The target was UDP-N-acetyl-D-galactosamine dehydrogenase from Flavobacteriales.

Target sequence: MIKNGISVNGATLLMLGITFKENCPDVRNTKIVDVIAALTDYGITVTIYDPLADTAAVKKEYNLVTLNTIPNAKFDAIVLGVAHADFLDLDFSIFKNSNSILYDVKGVLGNGVDGRL

Starting binder sequence: NPNSPAGKRAAFLIQARRSLAFILISTAFYPASIKALREREAELRRELASGEAEDPEESREEIADIQAELVELKRRLAQNYIKKRDLLKAAAQ

Predicted complex (target, then binder):
Amino acid sequence: MIKNGISVNGATLLMLGITFKENCPDVRNTKIVDVIAALTDYGITVTIYDPLADTAAVKKEYNLVTLNTIPNAKFDAIVLGVAHADFLDLDFSIFKNSNSILYDVKGVLGNGVDGRL
Amino acid sequence: NPNSPAGKRAAFLIQARRSLAFILISTAFYPASIKALREREAELRRELASGEAEDPEESREEIADIQAELVELKRRLAQNYIKKRDLLKAAAQ
């Protein structure tokens, strides 16, 4: 692991979306699964919320638990992985502590974003 | 005292940890995006080779766009490894 100074091991992350594309339930061929695997390898604990995803299919195909309802928890990082319309009006502050980052992969959020691709 | 040497170091480490998280998140996304684009390119090339492409000109244009995007994503990924190295070095001071 990373020596001296800083580490992400043990950090918590909320992944918003796991479907193949926005506004659909289809989880086949989603790149988000590969991202989750990489983040888990860093020692990050990933929680997945997707109100549209076929969660039975996600569990069957990828052995991942996906929440269809908003989790009641704070996270070190919040990542917008899929730009479902449901997320555009979401109040991200409900997931934040004082040091949380909000990362907008899709580049669709305005204010309050700490990073984007 | 936030302006003491110890206070300034603590503030630096908080910001360094946030920067590291950002770098690692993007480093996870770039390879996944590269993989997805390579798979799409391979699909288009198979369709062109087999005569199954509905619009071969559009398929060739999409392949060219994919190749340009792959170059940029690989460049960004390489930059992230440099940023990660430099950040970890600075945090170890």

All complexes described here were modelled, and every binding outcome is a prediction drawn from them rather than a measurement.

The first variant gave the binder aspartate in place of Glu72 and valine in place of Ala91, both in its second helix. Glu72 had no stable contact with the target, while Ala91 rested on Ile6 in a target loop. The pair was predicted to be beneficial and became the baseline. Val91 kept Ile6 and reached the target's Asn4, although binder Leu20 lost the target's Ser7. Since Asp72 made no lasting contact, valine's larger nonpolar surface was the likelier contributor.

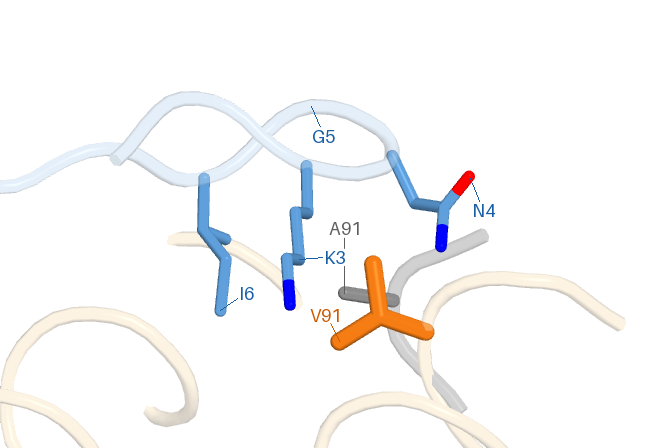
Valine in place of Ala91 near target Asn4 and Ile6, with the old side chain gray, the new one orange and target residues blue. Throughout, dashed lines are the polar contacts of just the one model drawn; a bond that most other predictions lack is treated as absent in the text.

Next came valine in place of Ala32, in the binder's first helix, and methionine in place of Lys84, in its second. The alanine had grazed the target's helical Lys31, Asp34 and Val35, and the lysine its Met1. This variant was predicted to be strongly deleterious. The new side chains packed against target Lys31 and Met1, respectively, but binder Ser33 lost its hydrogen bond to Lys31 and binder Phe29 left the target's Met15. Extra bulk at position 32 may have displaced its neighbors.

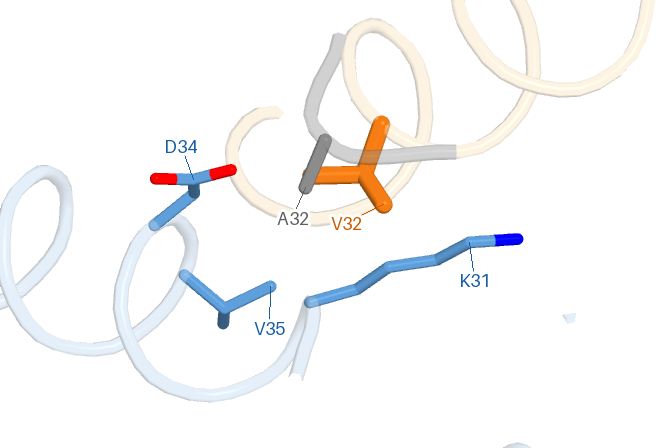
Valine in place of Ala32 beside target Lys31, Asp34 and Val35.

The third variant put tyrosine in place of Phe29 and phenylalanine in place of Leu88. Phe29 had occupied a hydrophobic pocket of target Met15, Ile32, Val35, Val79, Val105 and Leu117, and Leu88 had touched target Ile6. The combination was predicted to be highly deleterious. No reliable binding arrangement emerged, so contacts could not show which mutation mattered.

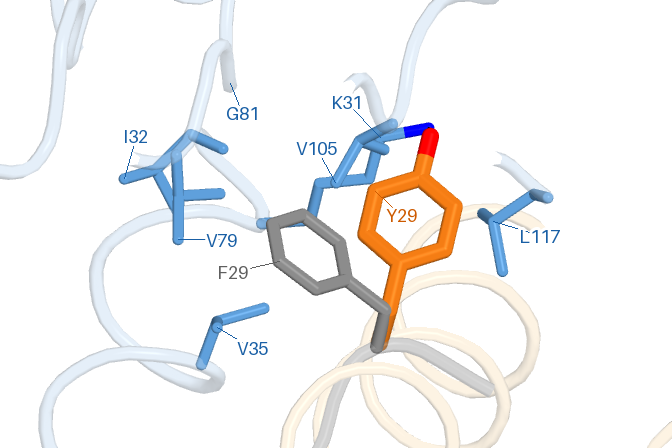
Tyrosine in place of Phe29, with target Ile32, Val35, Val79, Val105 and Leu117.

Glutamine was then tried in place of both Ala32, at the edge of the target's Lys31 helix, and Val91, which lay on target Asn4 and Ile6. The predicted effect was strongly deleterious. Gln32 met target Lys31 and Gln91 moved to target Ser7. Binder Lys84 gained a hydrogen bond to target Tyr42, but the Ser33 hydrogen bond and the salt bridge from binder Lys35 to target Asp34 disappeared. Long polar side chains probably suited these sites less well than compact nonpolar ones.

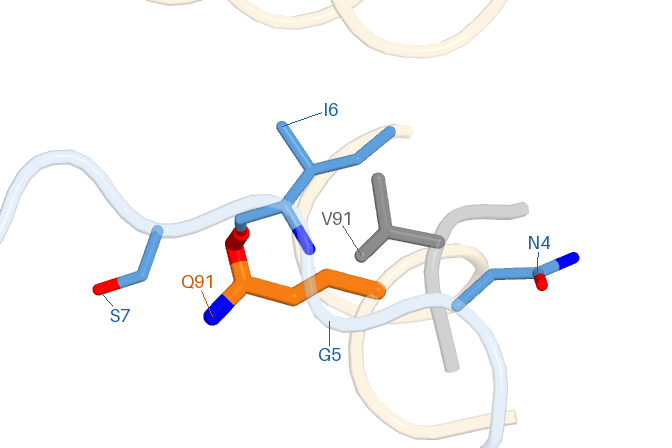
Glutamine in place of Val91 near target Asn4, Ile6 and Ser7, with the old binder laid onto the new pose.

Another variant carried tyrosine in place of Leu20 and alanine in place of Leu24. In the binder's first helix, Leu20 had covered target Ile6 and Val8, and Leu24 target Val8 and Tyr42. Together they were predicted to be deleterious. Tyr20 added Tyr42 to its partners, but Ala24 no longer reached Val8, and binder Ala16 lost target Ile6. The added ring apparently did not make up for the shortened neighbor.

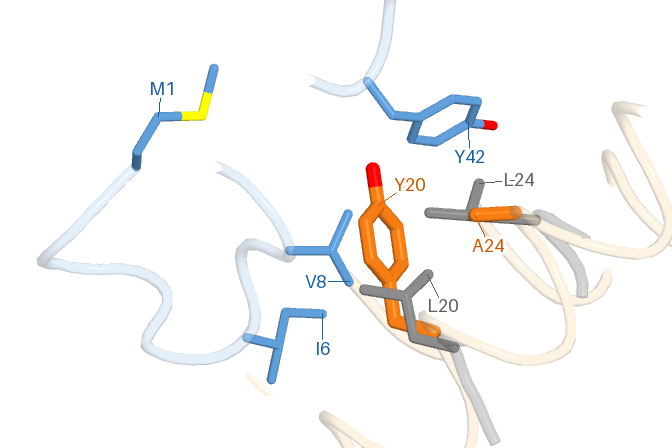
Tyrosine in place of Leu20 and alanine in place of Leu24, with target Ile6, Val8 and Tyr42.

The sixth variant introduced tyrosine in place of Arg17 and methionine in place of Ala21. In the baseline, Arg17 only brushed target Ile6 and Ser7, and Ala21 scarcely reached target Ile101. These mutations were predicted to be beneficial, and both were carried forward. Tyr17 lay against the target's Ser7 and Val8, while Met21 extended to its Val8, Ala11 and Ile44. Together they probably buried nonpolar surface that had been underused.

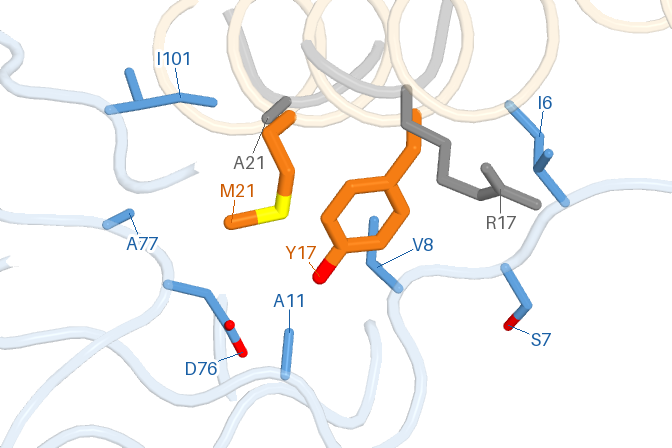
Tyrosine in place of Arg17 and methionine in place of Ala21, with target Ser7, Val8, Ala11 and Ile101.

The leucines covering target Ile6, Val8 and Tyr42 were then changed again, with alanine in place of Leu20 and tryptophan in place of Leu24. This pairing was predicted to be deleterious. Trp24 kept Val8 and Tyr42, but Ala20 held only Ile6, and binder Tyr17 lost target Ser7. A new hydrogen bond from binder Ser26 to target Tyr103 did not compensate. Two medium side chains seemed to fit this patch better than a large and a small one, in either order.

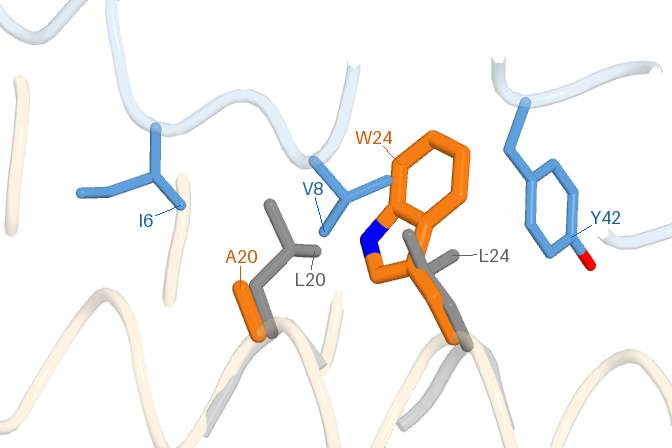
Alanine in place of Leu20 and tryptophan in place of Leu24, with target Ile6, Val8 and Tyr42.

Arginine in place of Phe29, the occupant of the hydrophobic pocket, was combined with isoleucine in place of Lys35, the salt-bridge partner of target Asp34. A strongly deleterious effect was predicted. Arg29 retained only target Val105 and Leu117, Ile35 hardly touched target Lys31, and the Ser33 hydrogen bond vanished. Bringing a charge to a nonpolar pocket and removing an ion pair were both plausible costs.

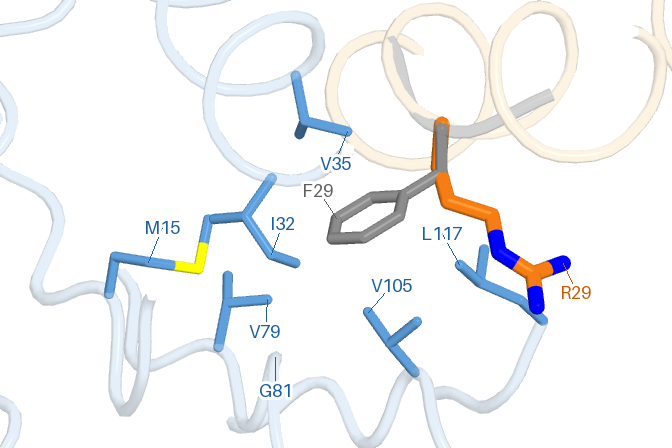
Arginine in place of Phe29, with target Met15, Ile32, Val35, Val79, Val105 and Leu117.

The ninth variant had leucine in place of Tyr17, which had rested on target Ser7 and Val8, and tyrosine in place of the pocket residue Phe29. It was predicted to be severely deleterious. Leu17 turned to target Ile101, and binder Met21 lost target Val8 and Ala11. Tyr29 picked up the target's Lys31 but gave up its Met15, Ile32 and Val79. Both regions appeared to loosen, though neither mutation could be singled out.

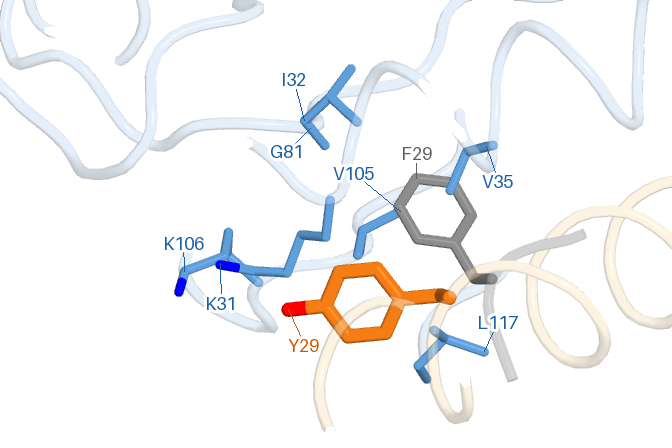
Tyrosine in place of Phe29, with target Lys31, Ile32, Val35, Val105 and Leu117.

Serine in place of Ala16 came with methionine in place of Pro31. Ala16 had been in marginal contact with target Ile6, and binder Pro31 had no consistent partner. The variant was predicted to be beneficial and became the new baseline. Ser16 settled against Ile6, as did binder Leu87, and binder Lys35 packed more closely on target Asp34. Met31 made no steady contact, so any contribution was probably indirect, perhaps from restoring the backbone hydrogen bond that proline cannot donate in a helix.

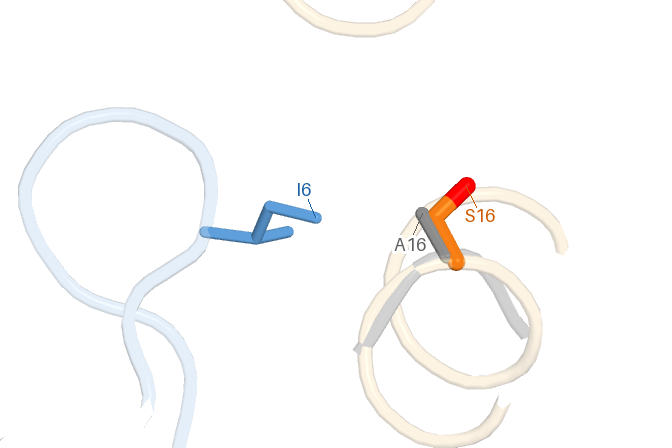
Serine in place of Ala16 beside target Ile6.

Then came proline in place of Tyr17 and methionine in place of Phe22. The tyrosine had covered target Ser7 and Val8, and the phenylalanine target Ile101, Tyr103, Asp114 and Gly115. The outcome was predicted to be neutral, and the baseline stayed. Pro17 only skimmed target Ile6, while Met22 kept the phenylalanine's partners except Gly115. Binder Leu20 reached target Ser7, and binder Met21 traded target Ala11 for Ala77 and Ile101, which may have offset the missing rings.

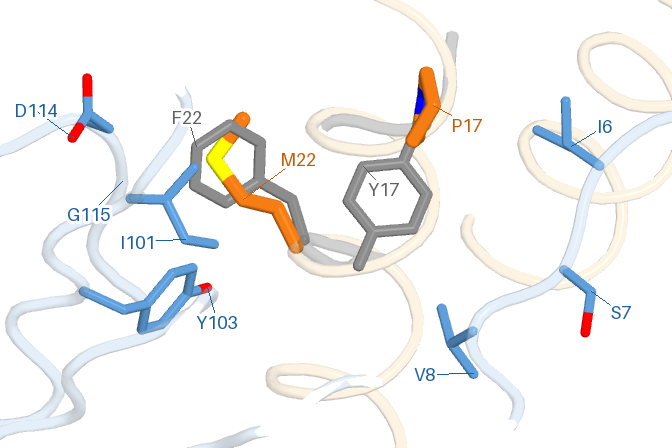
Proline in place of Tyr17 and methionine in place of Phe22, with target Ser7, Val8, Ile101 and Tyr103.

The twelfth variant used valine in place of Ile14 and glutamate in place of Ala32. Both originals had touched the target only lightly, Ile14 at Asn99 and Ala32 around Lys31. This change was predicted to be deleterious. Val14 packed on Asn99, Glu32 met target Lys31 and Val35, and binder Tyr17 hydrogen-bonded to target Asp76. However, the Ser33 hydrogen bond broke and binder Phe22 lost target Ile101 and Asp114. Glutamate's size may have outweighed any attraction to the lysine.

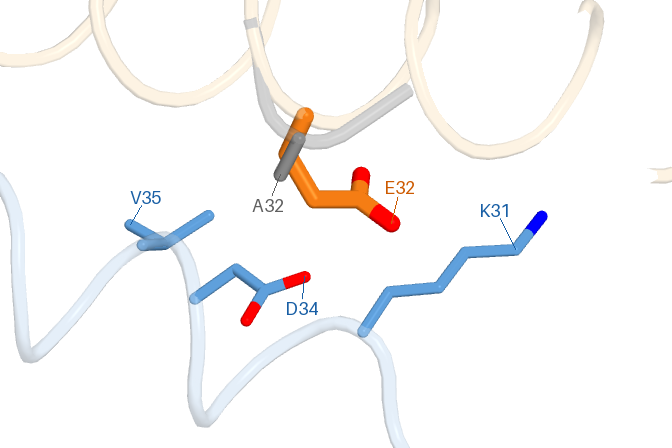
Glutamate in place of Ala32 beside target Lys31, Asp34 and Val35.

Methionine in place of Ala28, which had sat against target Val35 and Leu39, was paired with isoleucine in place of Phe29 in the adjoining pocket. The prediction was strongly deleterious. Met28 spread over target Ala38, Leu39 and Tyr42, but Ile29 fell short of target Met15, Ile32 and Val79. Binder Leu87 and Leu88 also left target Ile6. An underfilled pocket and a bulkier neighbor may have shifted the binder.

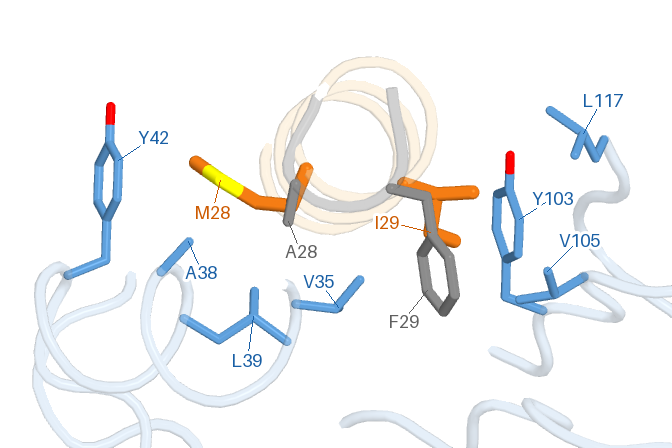
Methionine in place of Ala28 and isoleucine in place of Phe29, with target Val35, Leu39, Tyr42 and Val105.

The next mutations were leucine in place of Ile25 and tyrosine in place of Ala28. Ile25 had lain on the target's strand residues Leu13, Val79 and Tyr103, and Ala28 on its helical Val35 and Leu39. They were predicted to be highly deleterious, and the model found no dependable complex. Crowding by a ring in an alanine's space was a reasonable suspicion, but no contacts could confirm it.

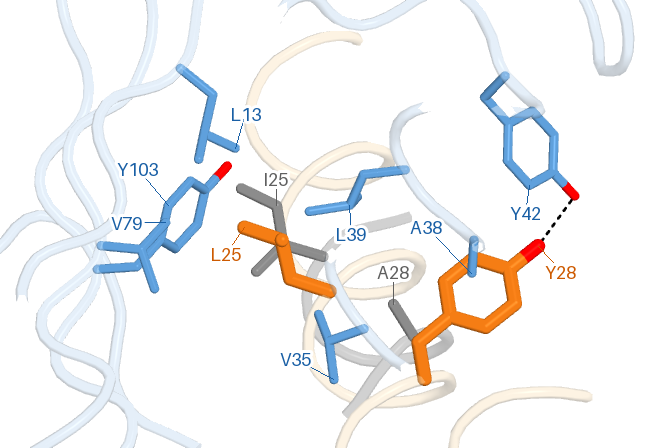
Leucine in place of Ile25 and tyrosine in place of Ala28, with target Leu13, Val35, Leu39, Val79 and Tyr103.

The fifteenth variant placed tyrosine in place of Ser16, next to target Ile6, and phenylalanine in place of Ala32, which grazed the target's Lys31 helix. These rings were predicted to be strongly deleterious. Tyr16 found no partner beyond Ile6, while Phe32 pressed on target Asp34 and Val35. Binder Tyr17 lost target Ser7, and binder Ala28 lost target Leu39, suggesting that the added bulk disturbed the surrounding fit.

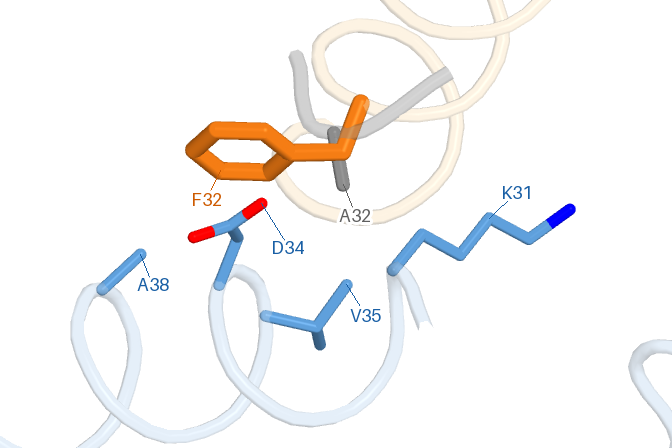
Phenylalanine in place of Ala32 beside target Lys31, Asp34, Val35 and Ala38.

Phenylalanine in place of Tyr17, on target Ser7 and Val8, was then combined with tyrosine in place of Phe29, in the pocket. This exchange was predicted to be neutral and was not kept. Phe17 touched target Val8, Ala11 and Asp76, and Tyr29 kept all the pocket partners except target Ile32. The pocket could evidently accept tyrosine in this setting, so the earlier results with Tyr29 probably depended on the accompanying mutations or the baseline.

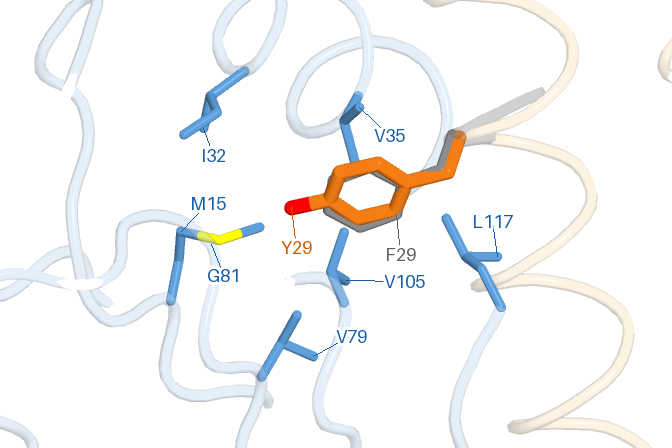
Tyrosine in place of Phe29, with target Met15, Ile32, Val35, Val79, Val105 and Leu117.

Another binder had methionine in place of Leu13, which had just grazed target Ile6, and histidine in place of Ser33, the hydrogen-bond partner of target Lys31. The predicted effect was neutral, leaving the baseline unchanged. Met13 stayed peripheral, His33 only brushed Lys31, and binder Leu88 lost Ile6. The hydrogen bond thus seemed dispensable, and its earlier losses were perhaps a symptom of poor fit.

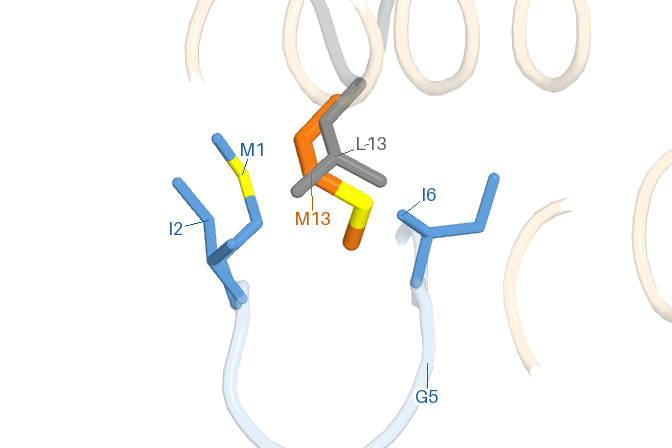
Methionine in place of Leu13 near target Ile2, Gly5 and Ile6.

The eighteenth variant brought tyrosine in place of Met21 and methionine in place of Ala28. Met21 had nestled among target Val8, Ala11 and Ile44, and Ala28 against target Val35 and Leu39. The pair was predicted to be severely deleterious. No trustworthy placement was obtained, leaving the cause open, although every enlargement of Ala28 had now accompanied a large predicted loss.

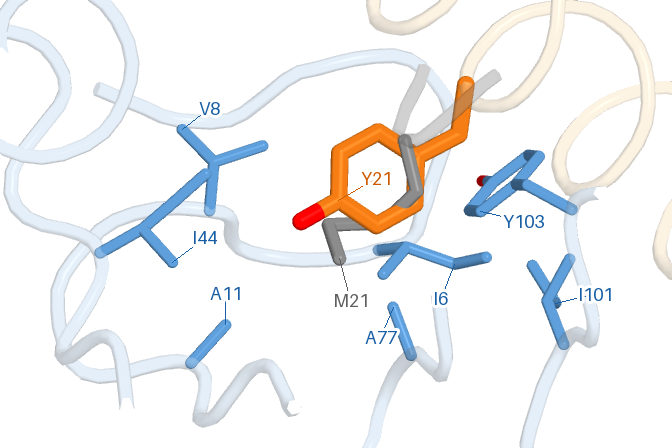
Tyrosine in place of Met21, with target Val8, Ala11, Ile44, Ala77 and Ile101.

Glutamate in place of Ile25, which had covered target Leu13, Val79 and Tyr103, was tested with leucine in place of Ala32, beside the target's Lys31 helix. This variant was predicted to be strongly deleterious. The binder adopted a different pose, with Glu25 touching target Ala38 and hydrogen-bonding to target Tyr42, and Leu32 on target Ala11, Ile44, Asp76 and Ala77. The cost of burying a carboxylate on hydrophobic strands may have driven the rearrangement.

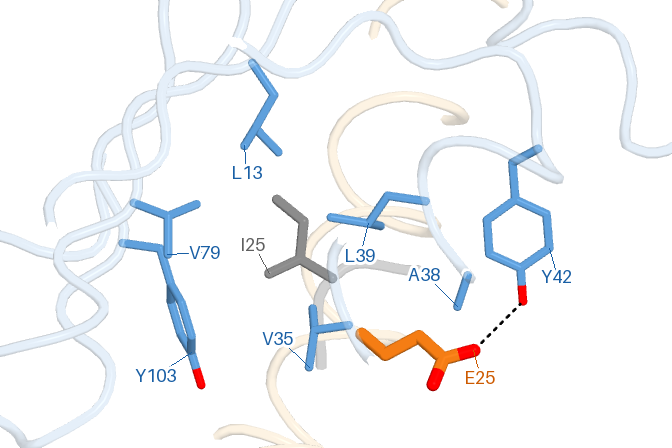
Glutamate in place of Ile25, with target Leu13, Ala38, Tyr42, Val79 and Tyr103.

The best design overall was the tenth variant, which had accumulated Ser16, Tyr17, Met21, Met31, Asp72 and Val91. It was predicted to bind far better than the starting binder, through a confidently modelled interface.

Final binder sequence: NPNSPAGKRAAFLIQSYRSLMFILISTAFYMASIKALREREAELRRELASGEAEDPEESREEIADIQAELVDLKRRLAQNYIKKRDLLKAVAQ

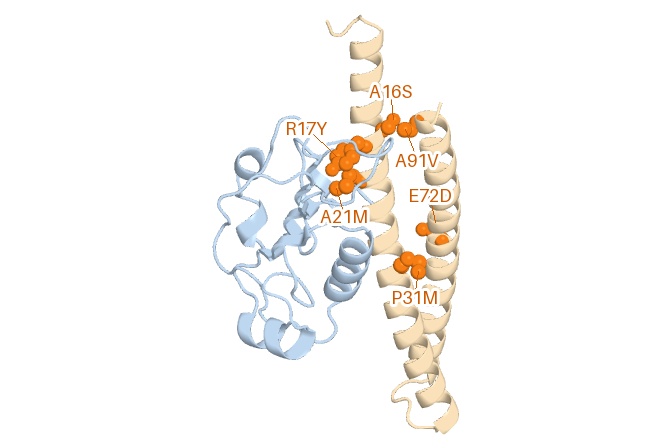
The final complex, with the target pale blue, the binder pale orange and the side chains that differ from the start as orange spheres.

The predictions favored a binder whose first helix laid a continuous nonpolar face on the target. That meant an aromatic ring at position 29, most dependably phenylalanine, for the pocket around target Met15, Val79 and Val105, and isoleucine at 25 for the neighboring strands. Leucines at 20 and 24 and methionine at 21 covered the patch around target Val8, while Ser16 and the second helix's Leu87, Leu88 and Val91 surrounded target Ile6. Binder positions 17 and 22 suited rings but tolerated alternatives. At the edges, the best design retained salt bridges from binder Arg18 to target Asp114 and from binder Lys35 to target Asp34.

Because mutations always came in pairs, single-position preferences remained inferences. The predictions argued most consistently against anything larger than alanine at binder positions 28 and 32, facing the target's helix. They also disfavored a charge at 25 or 29, and trading the leucines at 20 and 24 for one large and one small side chain.